The target was bacterial glycine cleavage system H protein: MPELDSYRFTRTHEWVCPQGQGEALVGISDHAQSQLGDVIFLELPTVGAHLKAGDRLGAIESVKAASDLYSPASGEVAEVNPALTATPELVNQDPYQTGWLFRLKLEGDLPAGLMDAAAYDSYAQSDPH

The starting design was a 67-residue minibinder: MSPAEREELEQLEKALGALKRIAEREGPEVRRLARRLERKVKARGGPDPAFFKREFRAALREVRRLQ

Predicted structure:
């Protein structure tokens, strides 16, 4: 089980994890993937796109549900996970590690209102989503 | 077609395969929707990722309405 100490979470179930050198990975939580079910299609941003924290960046689709995705931080998209074209189920199988969605070159600090893993766990358990 | 469009087309083709497999378990209405989507995409006369994406998402909305 990965250590989530460096992960920060949004109320819409995205995570951001700093990677050093002003970059971070973005994905969705284990709670979010379990609610969606088997992911079959991902709409992700293009490399070079500029996102502000809270922007709608794309969507995740399963047969069961669709969920819009919102950026947890401001920055420029540096990379989209190349494995997800062939293997979108990585989002379900390993949401915190190999199932990352995209990488950002951060603009400044992460938003102050993001939750740590403990706060997010409490929030997700109380939210009927 | 751009490299990004080609990659999206590949993802959509894989997603259609997944939908067809799921439809085998879900019943005749979902199977009908999956076949209809496939026919629309094939009748297009060439690769059109934007059209395929629009129709795929519409088909998923219909599937969700049945559940």
């Amino acid at each position: 089980m990965p250590e989530l100490d460096s992960y920060r979470f949004t109320r819409t179930h995205e995570w951001v994890c700093p990677q050093g050198q002003g970059e971070a990975l973005v994905g969705i939580s284990d709670h979010a993937q379990s609610q969606l079910g088997d992911v079959i299609f991902l709409e992700l941003p293009t490399v070079g796109a500029h996102l502000k924290a809270g922007d709608r960046l794309g969507a995740i689709e399963s047969v069961k549900a669709a969920s819009d995705l919102y950026s947890p931080a401001s920055g420029e998209v540096a990379e989209v996970n190349p494995a997800l074209t062939a293997t979108p189920e990585l989002v379900n199988q390993d949401p915190y590690q190999t199932g990352w969605l995209f990488r950002l070159k951060l603009e400044g600090d992460l938003p102050a209102g993001l939750m740590d893993a403990a706060a997010y766990d409490s929030y997700a358990q109380s939210d009927p989503h | 077609m751009s490299p990004a469009e080609r990659e999206e087309l590949e993802q959509l083709e894989k997603a259609l395969g997944a939908l067809k497999r799921i439809a085998e378990r879900e019943g005749p209405e979902v199977r009908r929707l999956a076949r209809r989507l496939e026919r629309k995409v094939k009748a297009r006369g060439g690769p059109d990722p934007a059209f395929f994406k629009r129709e795929f998402r519409a088909a998923l909305r219909e599937v969700r309405r049945l559940q």

The site centred on the target's hydrophobic strand residues I40 and F41, with acidic E43 and E61 nearby. On one side lay the target's V63–K64 loop, and on the other its helical T85, A86 and E89. The binder covered this surface with helices 1 and 3. All structures, and all verdicts on binding, were computed rather than measured. Each mutant was made from the best design so far, the baseline, and compared with it.

Judged against the starting design, the E8Y/F56W mutant's predicted hold on the target was far looser. E8 on helix 1 had grazed target F41, and F56 on helix 3 had rested against target I40. The mutant could not be placed reliably. Two larger aromatics may have crowded the strand, but neither was tested alone.

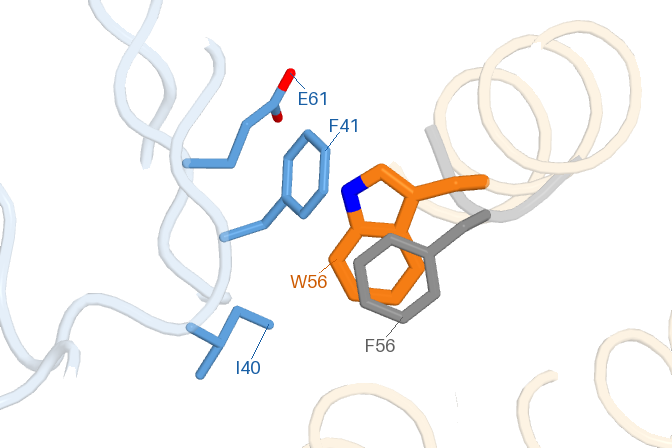
F56W laid onto the earlier pose, with the old side chain gray, the new one orange and target I40, F41 and E61 blue. Throughout, dashed lines are the polar contacts of just the one model drawn; the discussion ignores those that don't recur across predictions.

Swapping in A15W and R64F left a far weaker predicted binder, with no dependable docking. A15 on helix 1 had just reached target I40. R64 on helix 3 had formed a salt bridge with target E61 and hydrogen bonds to the target backbone at S62 and A65. Phenylalanine can supply neither interaction, though tryptophan's bulk may also have hurt.

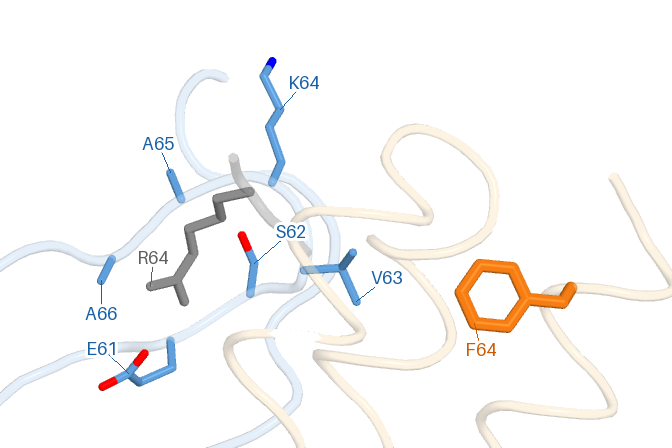
R64F laid onto the earlier pose, beside target E61 through A66.

The computed affinity of the E7H mutant came out about even with the baseline. E7, early in helix 1, had hydrogen-bonded to target T85, whereas histidine only brushed it. That bond apparently contributed little.

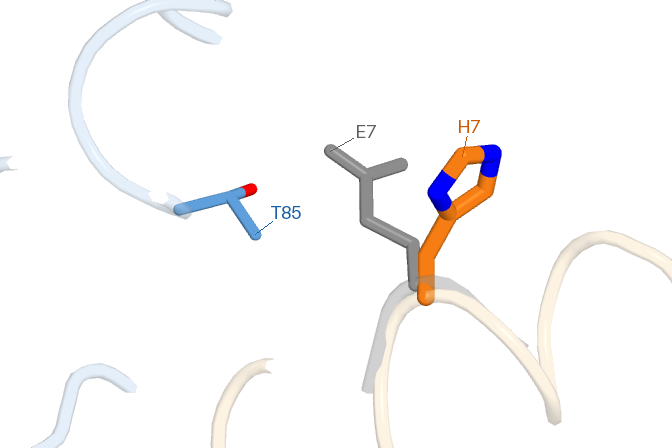
E7H beside target T85.

Next came I22Y, which improved predicted binding. Isoleucine on helix 1 had contacted target V63, and the longer tyrosine reached target K64 too. Binder A15 and L19 gained contacts with target F41 and V63 respectively, and binder R21 paired with target D38, while some contacts earlier in the helix were lost. The ring probably covered the loop better. I22Y was carried forward.

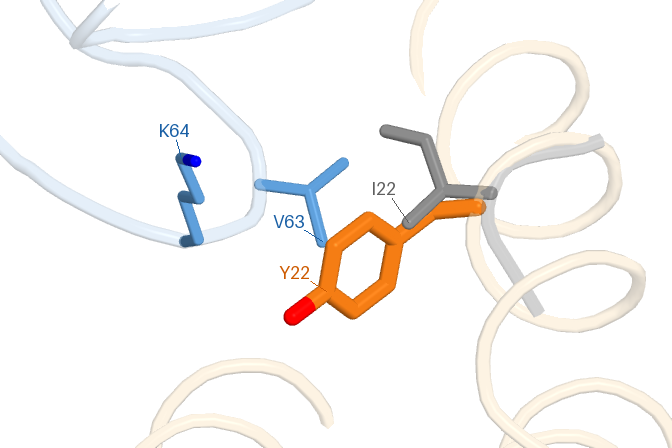
I22Y with target V63 and K64, the old binder laid onto the new pose.

Against this new baseline, the A15G/Y22H mutant's modelled grip was much looser. A15 had nestled against target I40 and F41, but glycine scarcely reached I40. Histidine kept target V63 and lost K64, and binder R21 no longer paired with target D38. Both replacements removed nonpolar surface, and glycine may also have destabilized the helix.

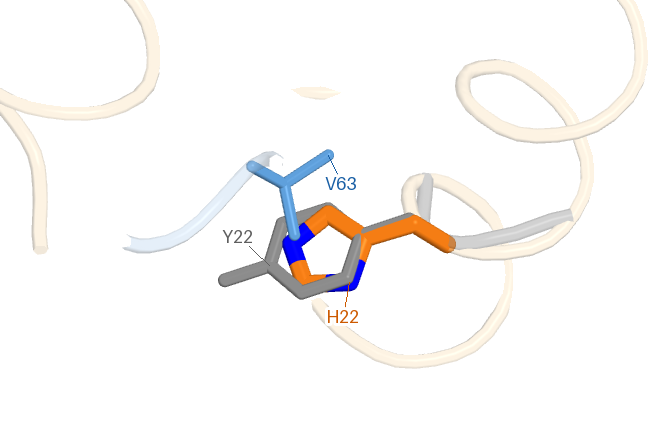
Y22H with target V63, the old binder laid onto the new pose.

Introducing K14I and A15V greatly weakened predicted binding, and no reliable complex emerged. K14 on helix 1 had hydrogen-bonded to the backbone of target A86, which an isoleucine side chain cannot do. Adjacent β-branched residues also suit a helix poorly, and valine may have been cramped against target I40 and F41.

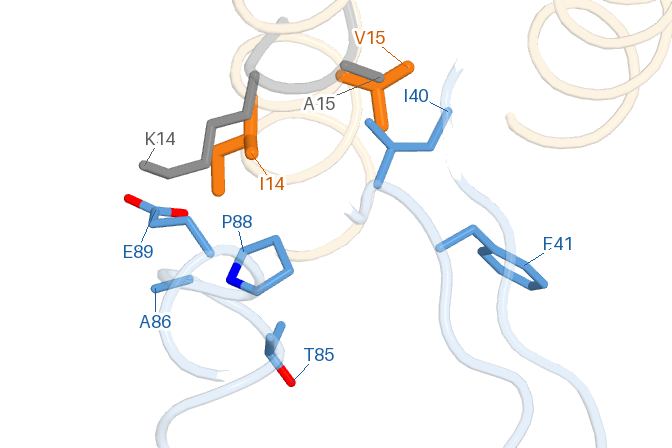
K14I and A15V with target I40, F41, A86 and E89.

The predicted affinity of the E7Q/R31Q/K53L mutant came out ahead. Q7 stayed against target T85, and position 31 on helix 2 had no lasting target contact before or after. On helix 3, leucine met target F41, where the baseline's lysine had made no steady contact, and binder R64 gained contact with target A65. Leucine suits an aromatic neighbour, but the credit could not be apportioned. All three replacements entered the baseline.

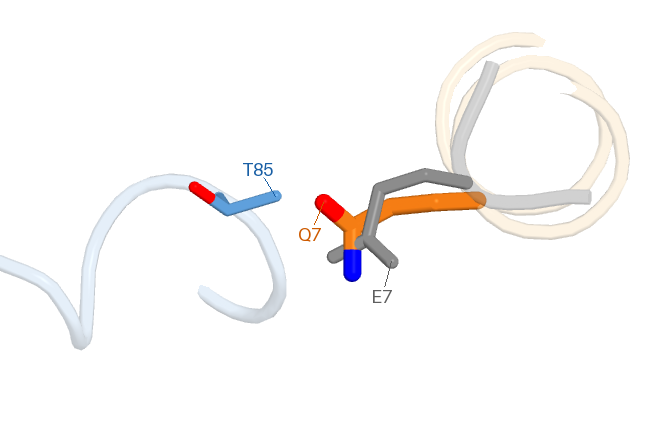
E7Q beside target T85.

Then came K14I/Y22L/F56I, which sharply worsened computed binding. In this baseline K14 had paired with target E89, while Y22 and F56 had leaned on target V63 and I40. The mutant gave up a charge and two rings at once, and without a trustworthy pose their effects could not be separated.

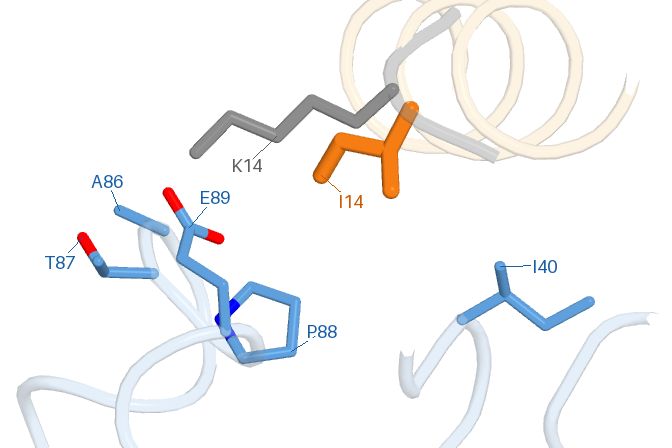
K14I laid onto the earlier pose, near target I40, A86, P88 and E89.

Relative to the baseline, the Q11M/Y22T/F56L mutant's predicted hold was looser. Q11 on helix 1 had only skimmed target T85, whereas methionine lay against target F41, L42 and T85. Threonine retained target V63, and L56 lost target I40. Methionine's extra contacts evidently did not ensure a better interface.

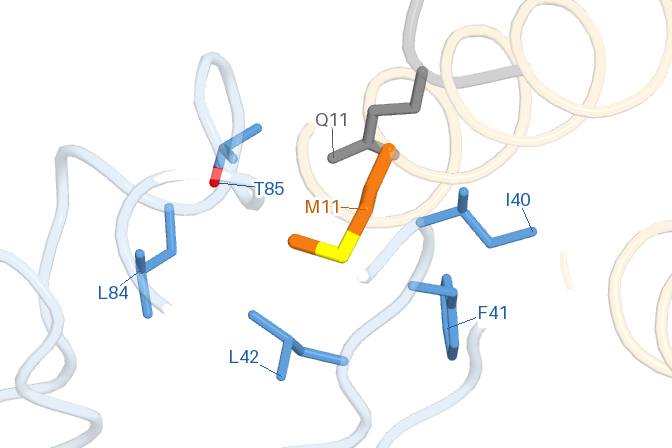
Q11M among target F41, L42 and T85.

Swapping in F56L alone left an about equally good predicted binder, and the baseline stood. Leucine made no steady target contact, and binder L19 slipped away from target V63. The phenylalanine's contact with target I40 therefore seemed dispensable.

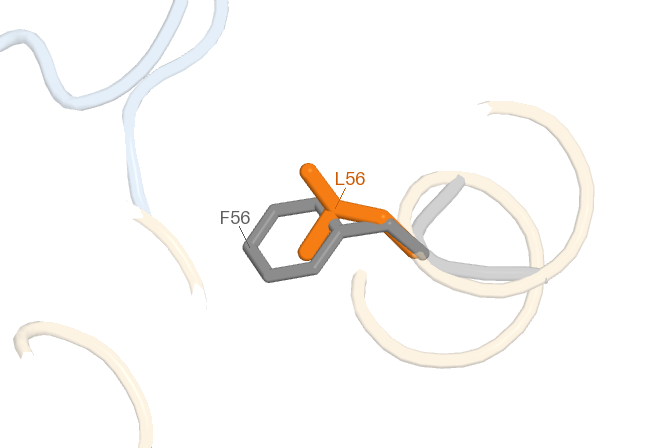
F56L, the old binder laid onto the new pose, with no target residue close enough to draw.

The R64N mutant's computed affinity fell far behind. Arginine had bridged to target E61, hydrogen-bonded to the target backbone at S62 and V63, and lain along target K64 and A65. With asparagine there was no convincing pose. A short, neutral amide presumably could not both engage the carboxylate and reach the loop backbone.

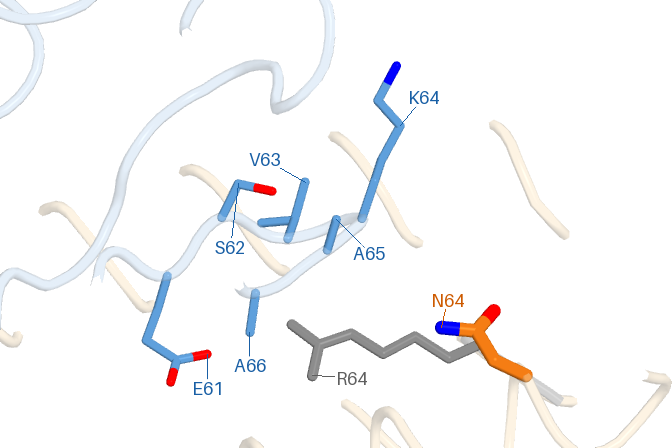
R64N beside target E61 through A66.

Next was Q7M, which left predicted binding essentially alone and was not kept. Glutamine had sat against target T85, and methionine made only glancing contact. As with histidine, this position appeared tolerant.

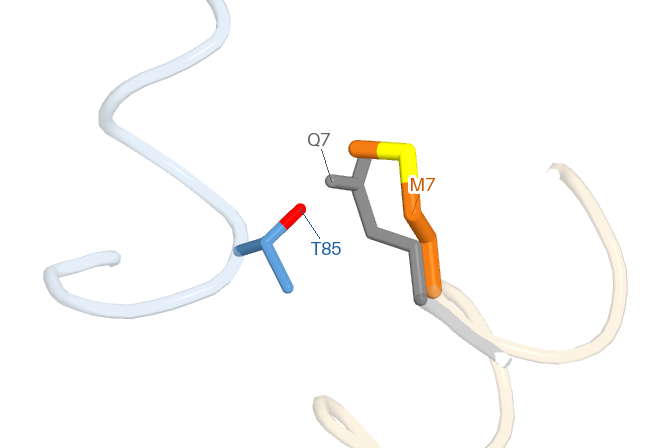
Q7M with target T85, the old binder laid onto the new pose.

The L53N mutant's modelled hold was neither appreciably firmer nor looser than the baseline's. Asparagine gave up leucine's contact with target F41 at no clear cost, which argued against that contact alone explaining the earlier gain from E7Q/R31Q/K53L. Leucine stayed.

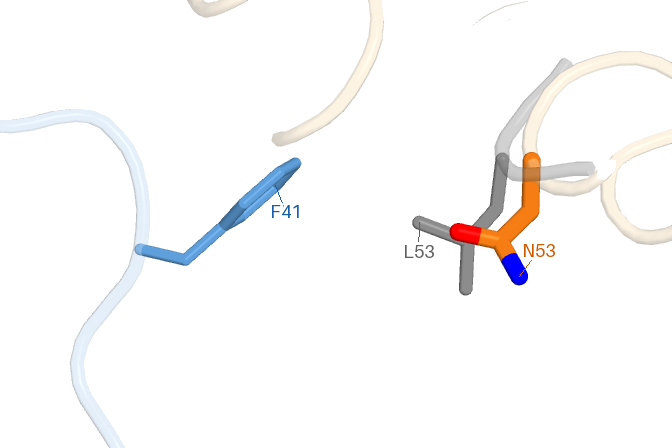
L53N beside target F41.

Putting in A15I, L53V and R57K made a far weaker predicted binder that could not be docked with confidence. A15 had met target I40, L53 had met target F41, and R57 on helix 3 had paired with target E61. Since position 53 had tolerated asparagine, crowding at 15 or loss of the arginine seemed likelier causes.

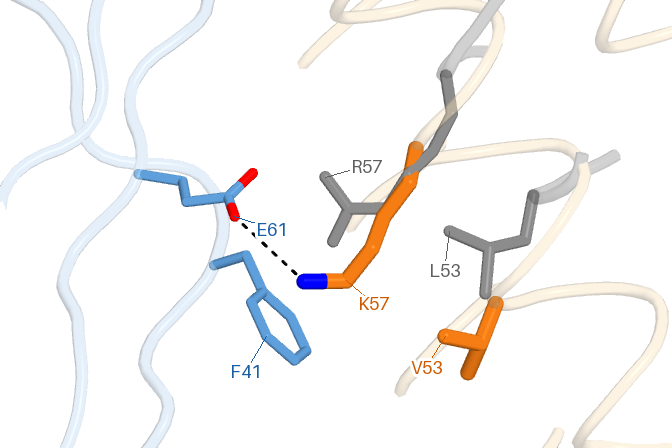
R57K and L53V with target F41 and E61.

The expected affinity of Q11M on its own came out behind. Methionine again traded a faint touch on target T85 for packing against target F41, L42 and T85, so the contacts did not explain the loss. This replacement could, however, have accounted for the decline of Q11M/Y22T/F56L.

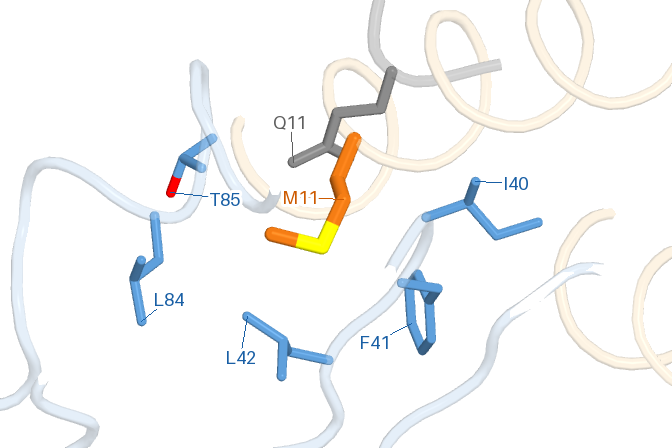
Q11M with target I40, F41, L42, L84 and T85.

Then came Y22E/R57K, which greatly worsened modelled binding. Glutamate touched target V63 and K64, while lysine kept the salt bridge to target E61 and added contact with target F41. Little was visibly lost. A carboxylate beside valine may have been costly, or lysine may have been a poor substitute for arginine's broader hydrogen-bonding group.

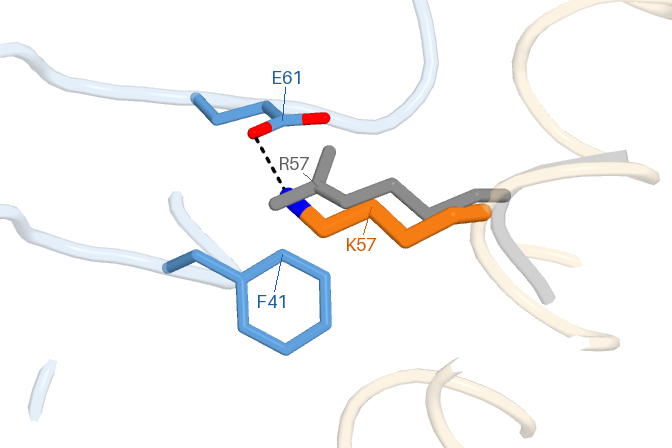
R57K with target F41 and E61.

Set against the baseline, the R21K/V63E/R64E mutant's predicted grip was far looser, and its placement was uncertain. Binder R21 had lacked a steady partner in this baseline, and the binder's own V63 had only grazed target V63. Reversing the charge of binder R64 beside target E61 was the likeliest cause, given the R64N result.

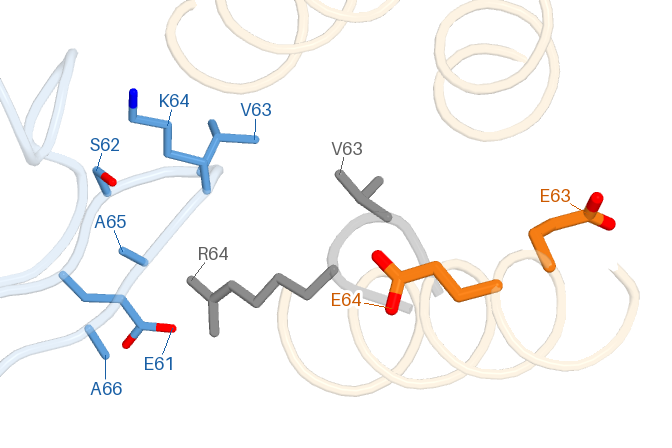
Binder R64E and V63E laid onto the earlier pose, beside target E61 through A66.

Swapping in A15G and P47F left a much weaker predicted binder with no reliable pose. Glycine removed the methyl group that had met target I40. P47, in a binder loop, had no steady target contact but may have helped shape the fold, so either replacement could have been responsible.

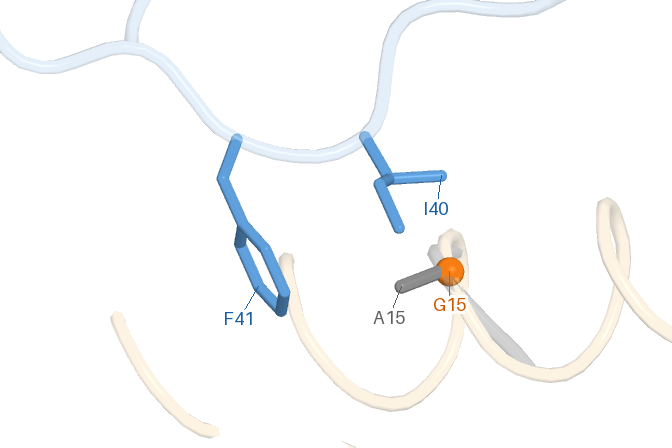
A15G laid onto the earlier pose, beside target I40 and F41.

The computed affinity of the K14A/F56L mutant came out far ahead, and both replacements were kept. Alanine gave up lysine's salt bridge to target E89 and settled against target A86, while position 56 moved from target I40 to F41. Binder R21 took over target E89, and binder Q11 and Y22 gained contacts with target T85 and D38 respectively. Target V63 lost its contact with binder L19 and its backbone hydrogen bond from binder R64. Because F56L alone had been neutral, K14A was implicated, by itself or together with leucine. A small, helix-favoring residue may have let helix 1 seat better, an advantage isoleucine would not have offered.

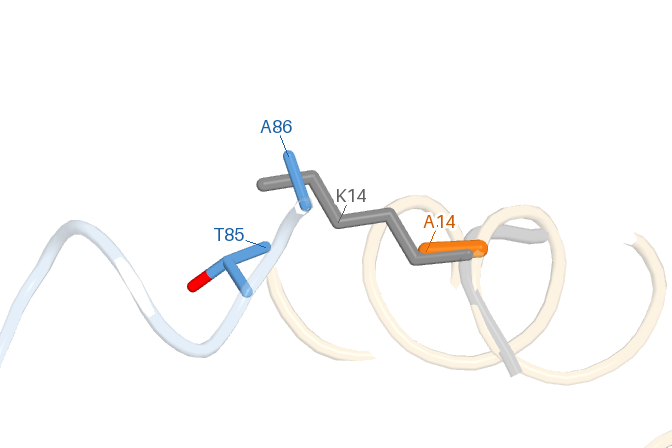
K14A with target T85 and A86, the old binder laid onto the new pose.

The best design overall carried E7Q, K14A, I22Y, R31Q, K53L and F56L, had a confidently modelled interface, and was predicted to bind far better than the start: MSPAERQELEQLEAALGALKRYAEREGPEVQRLARRLERKVKARGGPDPAFFLRELRAALREVRRLQ

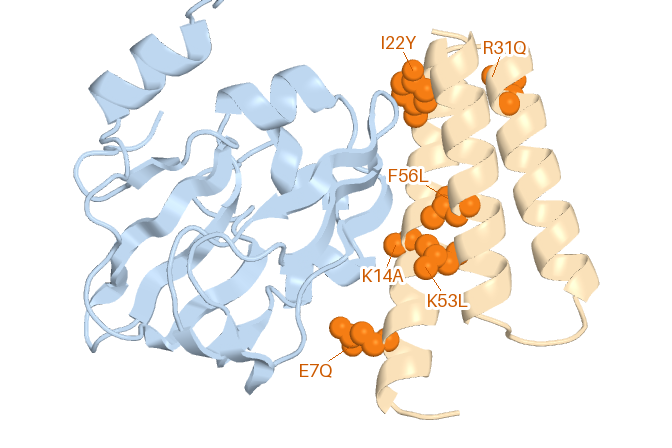
The final complex, with the target pale blue, the binder pale orange and side chains that differ from the start as orange spheres.

The predictions favored a nonpolar centre over target I40 and F41, supplied by binder L12, A15, L53, L56 and L60, although positions 53 and 56 each tolerated a change. On helix 1 they favored alanine at 14, alongside L56, and alanine at 15. Every mutant with something larger or smaller at 15 fared far worse, though each carried other replacements. Tyrosine was preferred to isoleucine at 22, beside target V63 and D38. Glutamine was preferred to methionine at 11, where it ended up hydrogen-bonded to the backbone of target L42.

Around that centre, the favored design set arginines against the target's acids: binder R21 with E89, R25 with D38, R57 with E43 and E61, and R64 with E61 and the adjoining backbone. R64 had the clearest support, while binder position 7 was permissive. The predictions argued against shortening R64 or reversing its charge, and against adding hydrophobic contact for its own sake. Less directly, they also disfavored glycine or bulk at 15, isoleucine at 14, histidine or glutamate at 22, and lysine at 57.